The target was a response regulatory domain-containing protein from Brevibacillus. Its binding site combined a helical surface, partly hydrophobic and partly acidic, with an adjoining loop.

Target sequence: MATIMLAEDEAVLRMLIGDTLEDEGHELDIACDGEEALQKIGQNEYDLIILDYMMPKLTGFEVLQQLKQMDDKKAVKVLILSAKSQHAEQEKMREAGADDFMPKPFSPMDLVRKVEEMLA

Starting nanobody (VHH) sequence: EVQLVESGGGLVQPGRSLTLSCAASGFTVSSYIMGWYRQAPGKQRELVAAILIVGTSYADSVKGRFTISRDNAKNSIYLQMNSLRPEDTALYYCAALEAFDAPPYWGQGTQVTVSS

Predicted structure:
Amino acid sequence: MATIMLAEDEAVLRMLIGDTLEDEGHELDIACDGEEALQKIGQNEYDLIILDYMMPKLTGFEVLQQLKQMDDKKAVKVLILSAKSQHAEQEKMREAGADDFMPKPFSPMDLVRKVEEMLA
Amino acid sequence: EVQLVESGGGLVQPGRSLTLSCAASGFTVSSYIMGWYRQAPGKQRELVAAILIVGTSYADSVKGRFTISRDNAKNSIYLQMNSLRPEDTALYYCAALEAFDAPPYWGQGTQVTVSS
Repeated sequence: MATIMLAEDEAVLRMLIGDTLEDEGHELDIACDGEEALQKIGQNEYDLIILDYMMPKLTGFEVLQQLKQMDDKKAVKVLILSAKSQHAEQEKMREAGADDFMPKPFSPMDLVRKVEEMLA
Repeated sequence: EVQLVESGGGLVQPGRSLTLSCAASGFTVSSYIMGWYRQAPGKQRELVAAILIVGTSYADSVKGRFTISRDNAKNSIYLQMNSLRPEDTALYYCAALEAFDAPPYWGQGTQVTVSS
């Protein structure tokens, strides 16, 4: 069991991901855009933050950059949800502090396995 | 080749029940993320219920009243709708997704109208 923040602006995907992870026993906190994500990151403690790359107000990259400037959040694991892309974008995000990536589209089982792996 | 055919819609009074059916062909329902969406006039299509790996997902507005189920032998899914309200009035669509954030396959929809 872990405390996970999910930042995803698409309502259906947000609901399905959240319910999938809650069914696995994790505690979920939800943000619907990048601005809400940063607010909650500043106010709460998370074991894993799952960020959609493309969000309104602040992108996942912008949220990641600000998260990594927070001294008290250095241990937090970050998973980026991204469109399938070339290595250059993933390398840029990894240099910014992302711990792993999940290309869209992805199966519920792949998500559960990735989250378990990252929390281990 | 993928086809989804909904049935069971109709006009009902508030407080009554309906069961929607969706027959699938061209794929096996147990291999896909299956769900029901609805669209009221002038509104965006919204997810109502879905079958996940270990459970189900429901929109807050229908929790406790609607139940999604799957019958693998008939390659079908169902939506049991109890305690219907006027705001449940919508065109209801069956949907099939190969994965999260994959484009859905859609049925043609079945109309549900809840009215005195």

On the target, Val12, Leu13, Met15, Leu16 and Ile17 lay beside the acidic Asp19, Asp23 and Glu24, while Pro105, Phe106, Pro108 and Met109 offered further nonpolar surface. Numbering is sequential along each chain and follows no antibody scheme. All structures and binding effects were computed, not measured. Each trial mutated the best nanobody so far, called the template.

Trial 1 made S57G in CDR2, where Ser57 hydrogen-bonded to target Asp19. Predicted affinity fell sharply. The variant had no reliable binding pose, suggesting that the bond between hydroxyl and carboxylate helped anchor the loop.

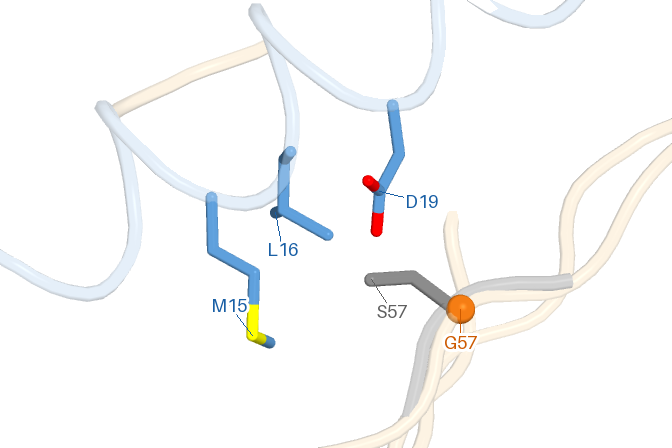
S57G overlaid on the template's pose near target Met15, Leu16 and Asp19, with the old side chain gray, the new orange and target residues blue. The close-ups each come from a single predicted structure, whose polar contacts are dashed; some don't hold up in repeat predictions, and the text doesn't count them.

Trial 2 introduced L97M in CDR3, at a leucine with no steady target contact. The variant came out ahead in the prediction and became the template. Met97 only grazed target Leu16, so the contacts explained little, though a flexible side chain may have fitted this edge better.

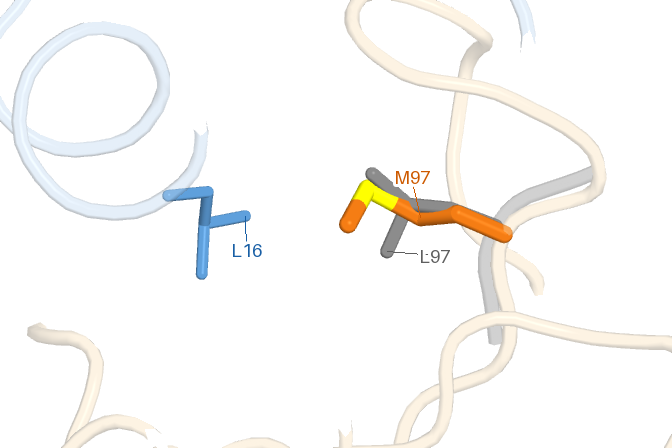
L97M beside target Leu16.

Trial 3 paired F100M and D101P in CDR3. Phe100 packed against target Leu13, Leu16, Ile17, Thr20, Phe106 and Pro108, and shared a backbone hydrogen bond with Phe106. Asp101 rested on target Leu13 and Lys104, near Glu10. The modelled interaction got much weaker, and no dependable pose emerged. Losing the ring or constraining the backbone with proline could each have been responsible.

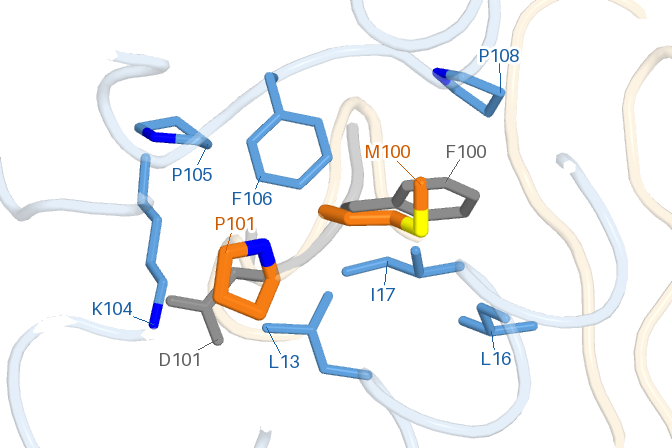
F100M and D101P among target Leu13, Leu16, Lys104 and Phe106.

Trial 4 tested G55D in CDR2, where glycine lightly touched target Asp23. The variant underperformed in silico. Asp55 lay against target Asp23 and near Glu24, while binder Leu52 lost target Asp19 and binder Phe100 lost target Thr20. Replacing the compact glycine probably disturbed the loop, with charge repulsion perhaps adding to the cost.

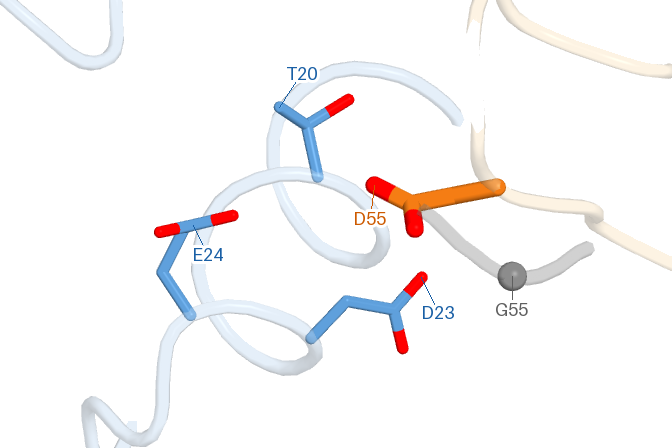
G55D with target Thr20, Asp23 and Glu24.

In trial 5, S57E replaced the serine bonded to target Asp19. This mutation was expected to reduce affinity greatly. The binder could not be placed with confidence, plausibly because it had again lost the hydroxyl, this time for an acid that would face another acid.

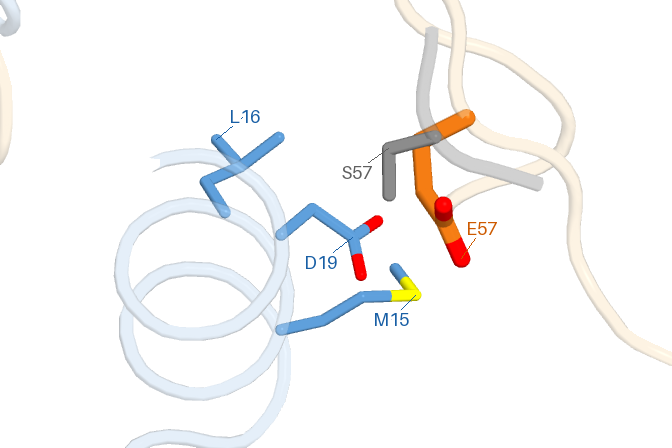
S57E near target Met15, Leu16 and Asp19.

Trial 6 combined I53T and Y58R in CDR2. Ile53 sat against target Pro108 and Met109, and Tyr58 brushed target Met15 and Asp19. Predicted affinity fell. Thr53 scarcely reached Pro108, Arg58 held no steady contact, and binder Leu52 and Phe100 lost the same contacts as in trial 4. Reduced hydrophobic packing was a likely cause, although neither mutation was tested alone.

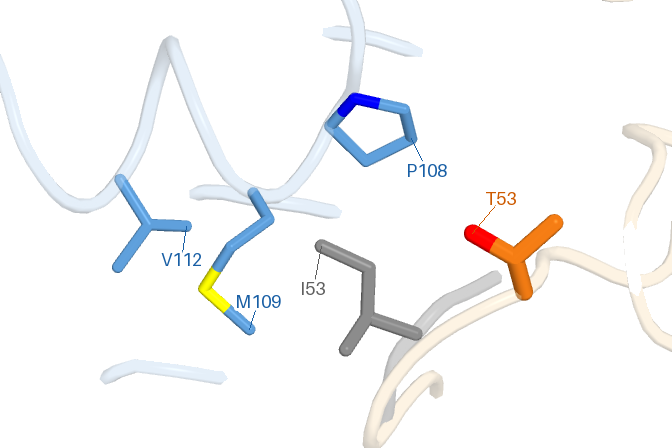
I53T beside target Pro108, Met109 and Val112.

Trial 7 made V29I in CDR1, where valine had no stable contact with the target. Predicted affinity was essentially unchanged, and the template was kept. Ile29 also stayed clear of the target, presumably leaving its extra carbon nothing to contribute.

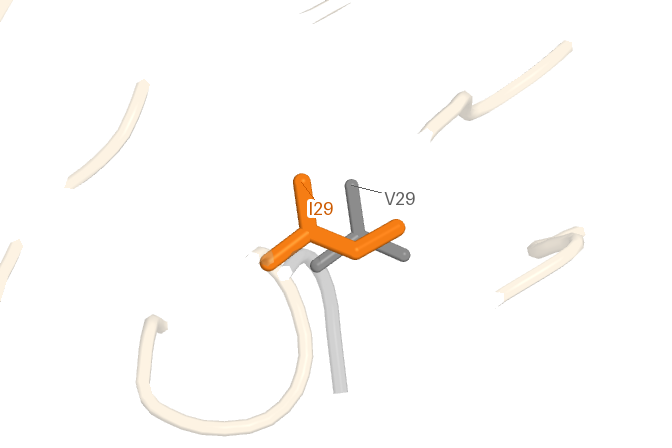
V29I, with no target residue close enough to draw.

Trial 8 joined S57G with A99G. Ser57 bonded to target Asp19, and Ala99 in CDR3 nestled against target Pro105 and Phe106. The pair came out far behind in the prediction, without a credible pose. S57G alone had done likewise, so the effect of A99G remained unknown.

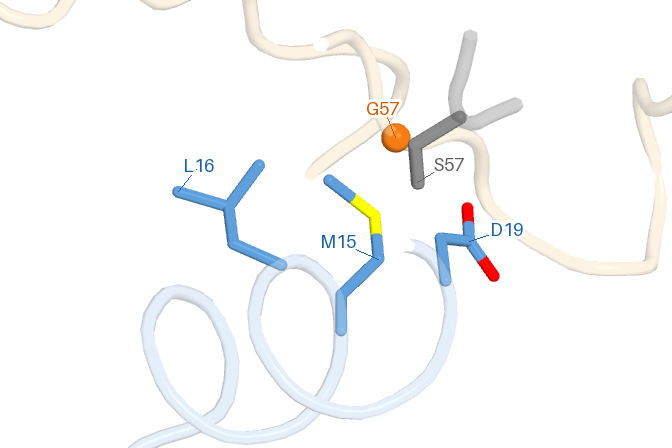
S57G with target Met15, Leu16 and Asp19.

Trial 9 introduced V54L and F100S. Val54 in CDR2 skimmed target Asp23 and Glu24, while Phe100 occupied the hydrophobic patch around target Leu16 and Phe106. The variant underperformed by a wide margin in silico. Its placement was uncertain; a small polar serine probably could not fill the patch, though V54L may have contributed.

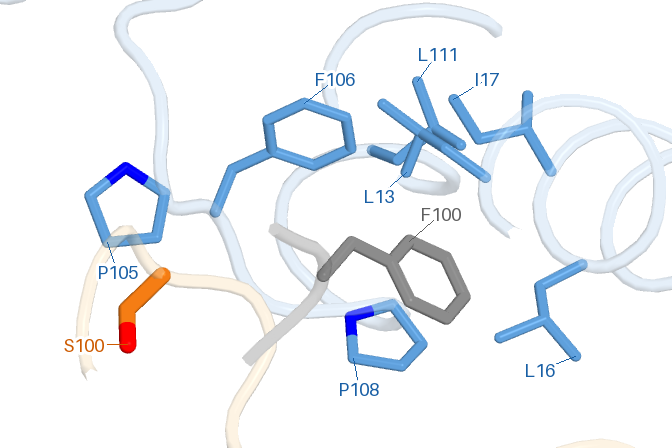
F100S overlaid on the template's pose among target Leu13, Leu16, Ile17, Phe106 and Pro108.

Trial 10 tested F100I and D101G, replacing the ring in that patch and the aspartate that touched target Leu13 and Lys104. Predicted affinity rose, and both mutations entered the template. Ile100 kept target Leu16, Ile17, Phe106 and Pro108, along with the backbone hydrogen bond. Gly101 lightly touched target Leu13 and Pro105, and binder Leu52 lost target Asp19. Removing a negative charge near target Glu10 may have outweighed the reduced packing.

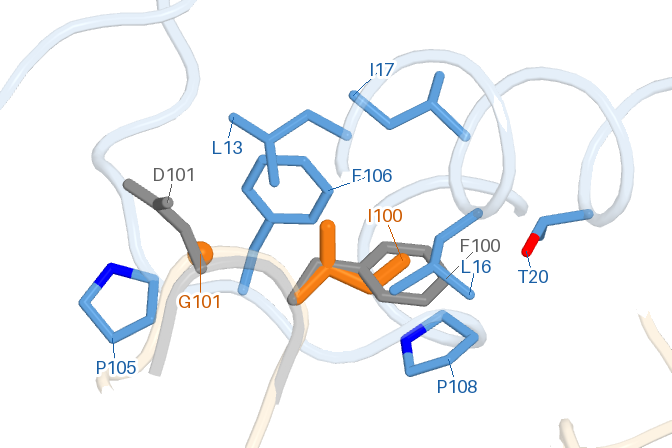
F100I and D101G with target Leu13, Leu16, Ile17, Pro105 and Phe106.

Trial 11 made A102G in CDR3, where alanine rested on target Pro105. The modelled interaction became far weaker. Gly102 hardly reached the proline, suggesting that the methyl group mattered, and a second consecutive glycine may also have loosened the loop.

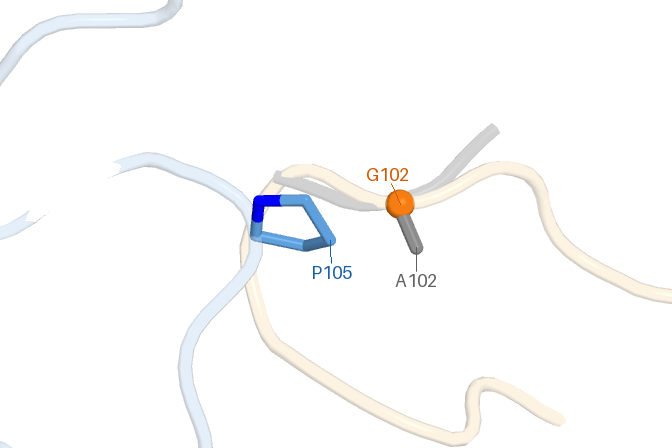
A102G beside target Pro105.

Trial 12 combined S31D in CDR1 with T56P in CDR2. Ser31 had no steady target contact, and Thr56 grazed target Asp19. The variant outperformed the template in silico and replaced it. Neither new residue engaged the target, but binder Leu52 regained its packing against Asp19. An indirect effect on loop shape was possible, though neither mutation could be credited alone.

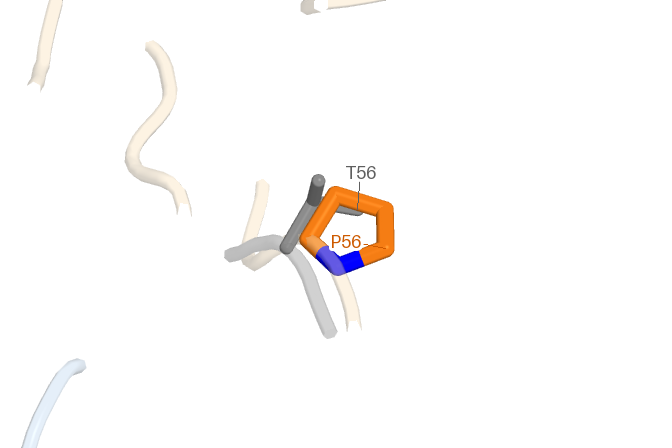
T56P, with no target residue close enough to draw.

In trial 13, I100W replaced the isoleucine lying against target Leu16, Ile17, Phe106 and Pro108. Predicted affinity dropped steeply. Trp100 added target Leu13 and Thr20, but the pose shifted. Binder Ile33, Leu47 and Leu52 lost target Pro108, Leu16 and Asp19, respectively. New contacts, including a hydrogen bond from binder Tyr37 to target Glu10, apparently could not make up for displacement by the bulky indole.

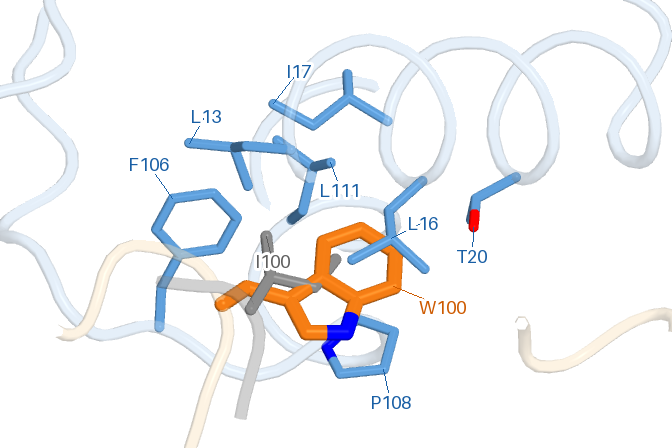
I100W among target Leu13, Leu16, Ile17, Thr20, Phe106 and Pro108.

Trial 14 paired G55R and Y58R, at residues lightly touching target Asp23 and target Met15 and Asp19, respectively. The prediction put this variant far behind. Arg55 formed a salt bridge with Asp23 and Arg58 brushed Met15, but binder framework residue Leu47 lost target Leu16. Complementary charge seemed insufficient to offset losing the glycine, the tyrosine or both.

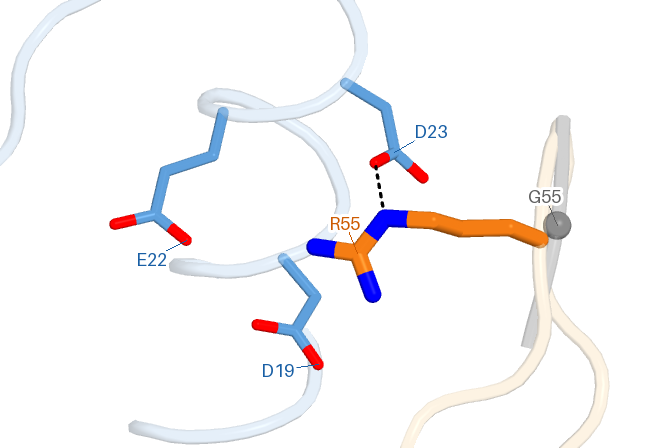
G55R near target Asp19, Glu22 and Asp23.

Trial 15 combined I100W, in the hydrophobic patch, with A102L, at the alanine against target Pro105. Together they were expected to reduce affinity substantially. Trp100 again reached more of the patch, Leu102 kept Pro105 and binder Met97 gained target Val12. However, the pose shifted, separating binder Ile33, Leu47 and Ile53 from target Pro108, Leu16 and Met109, respectively. Given trial 13, tryptophan's bulk was the likely cause.

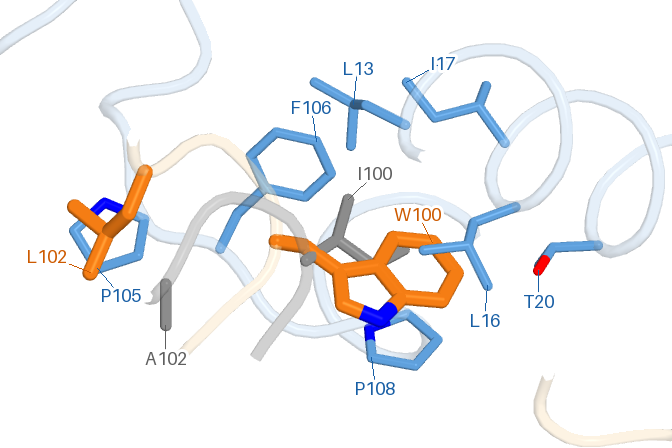
I100W and A102L with target Leu16, Pro105, Phe106 and Pro108.

Trial 16 made V54N and the reversion P56T. Val54 by then lay against target Asp23, while Pro56 had no steady contact. The modelled interaction got stronger, and both mutations were carried forward. Asn54 hydrogen-bonded to target Glu24, and Thr56 skimmed target Asp19 and Asp23. A neutral hydrogen-bond donor plausibly suited this acidic edge better than valine, although the reversion may also have helped.

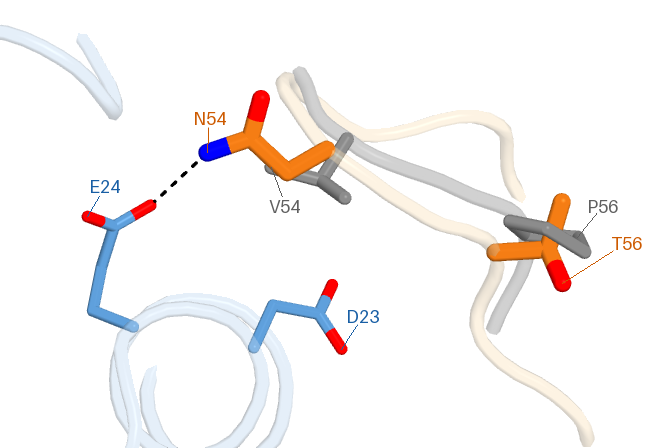
V54N and P56T near target Asp23 and Glu24.

Trial 17 introduced A50W and G55Y in CDR2, where Ala50 just reached target Leu16 and Gly55 just reached target Asp23. Predicted affinity fell heavily. Trp50 covered target Met15, Leu16 and Asp19, and Tyr55 bonded to target Glu24. Meanwhile, binder Asn54 lost its own bond to Glu24, and binder Leu52 and Ile53 lost target Asp19 and Pro108, respectively. The large rings appeared to gain contacts at the expense of better ones.

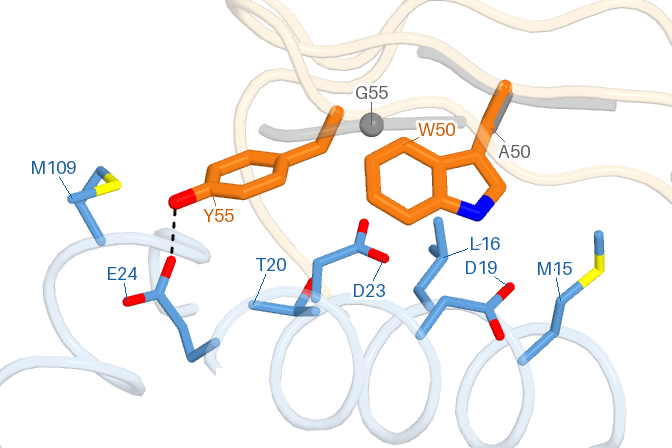
A50W and G55Y with target Met15, Leu16, Asp19, Asp23 and Glu24.

Trial 18 applied A102G to the newer template, in which Ala102 still sat on target Pro105. It strongly underperformed in silico. Gly102 kept only a faint contact, reinforcing the inference from trial 11.

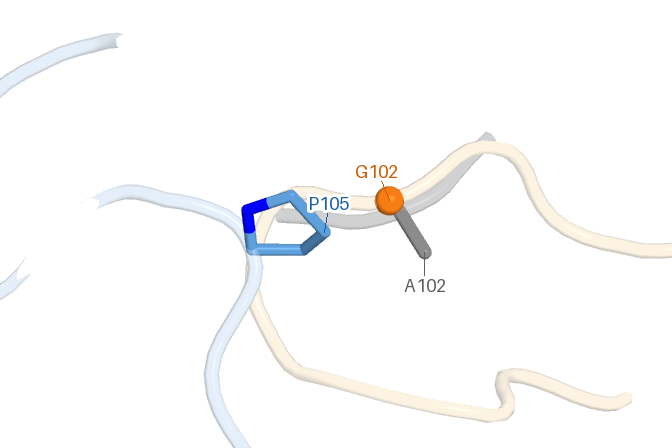
A102G next to target Pro105.

Trial 19 paired A59P with I100F. Ala59 in CDR2 grazed target Met15, and Ile100 filled the hydrophobic patch. The variant came out about level in the prediction and was not adopted. Pro59 settled against Met15, and Phe100 regained target Leu13 and Thr20. This hinted that D101G had driven the gain in trial 10, although A59P confounded the comparison.

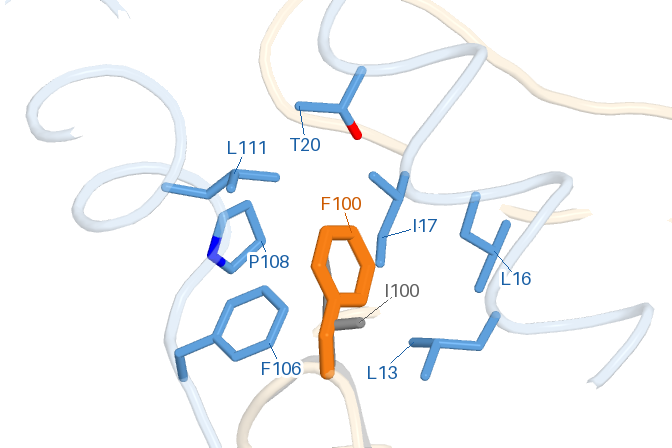
I100F among target Leu13, Leu16, Ile17, Thr20, Phe106 and Pro108.

The best design was the template from trial 16, carrying S31D, V54N, L97M, F100I and D101G. It came out far ahead of the starting nanobody in the prediction, with a confidently modelled interface.

Final sequence: EVQLVESGGGLVQPGRSLTLSCAASGFTVSDYIMGWYRQAPGKQRELVAAILINGTSYADSVKGRFTISRDNAKNSIYLQMNSLRPEDTALYYCAAMEAIGAPPYWGQGTQVTVSS

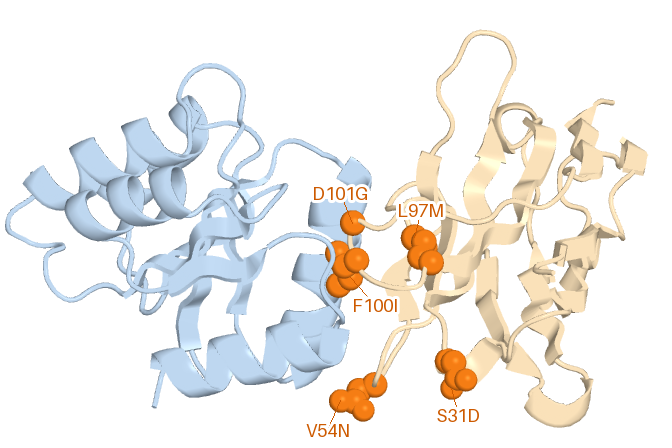
The final complex, with the target pale blue, the binder pale orange and side chains that differ from the start as orange spheres.

The predictions favored a binder with isoleucine or phenylalanine at position 100, covering the hydrophobic patch and sharing a backbone hydrogen bond with target Phe106. They also favored binder Ser57 bonded to target Asp19 and binder Ala102 against target Pro105, both supported by single mutations. Paired mutations pointed, less firmly, to a hydrophobic residue at 53, a neutral donor at 54 and glycine in place of aspartate at 101. Binder Ile33, Leu47, Leu52 and Ala99 completed the packing, and methionine was preferred to leucine at 97.

The predictions disfavored removing the Ser57 hydroxyl or the Ala102 methyl, placing acids beside the target's acidic edge, and putting tryptophan at 100. Every variant that replaced binder Gly55 also fell behind. Added contacts, even a salt bridge, did not raise predicted affinity in the variants where larger side chains displaced existing packing.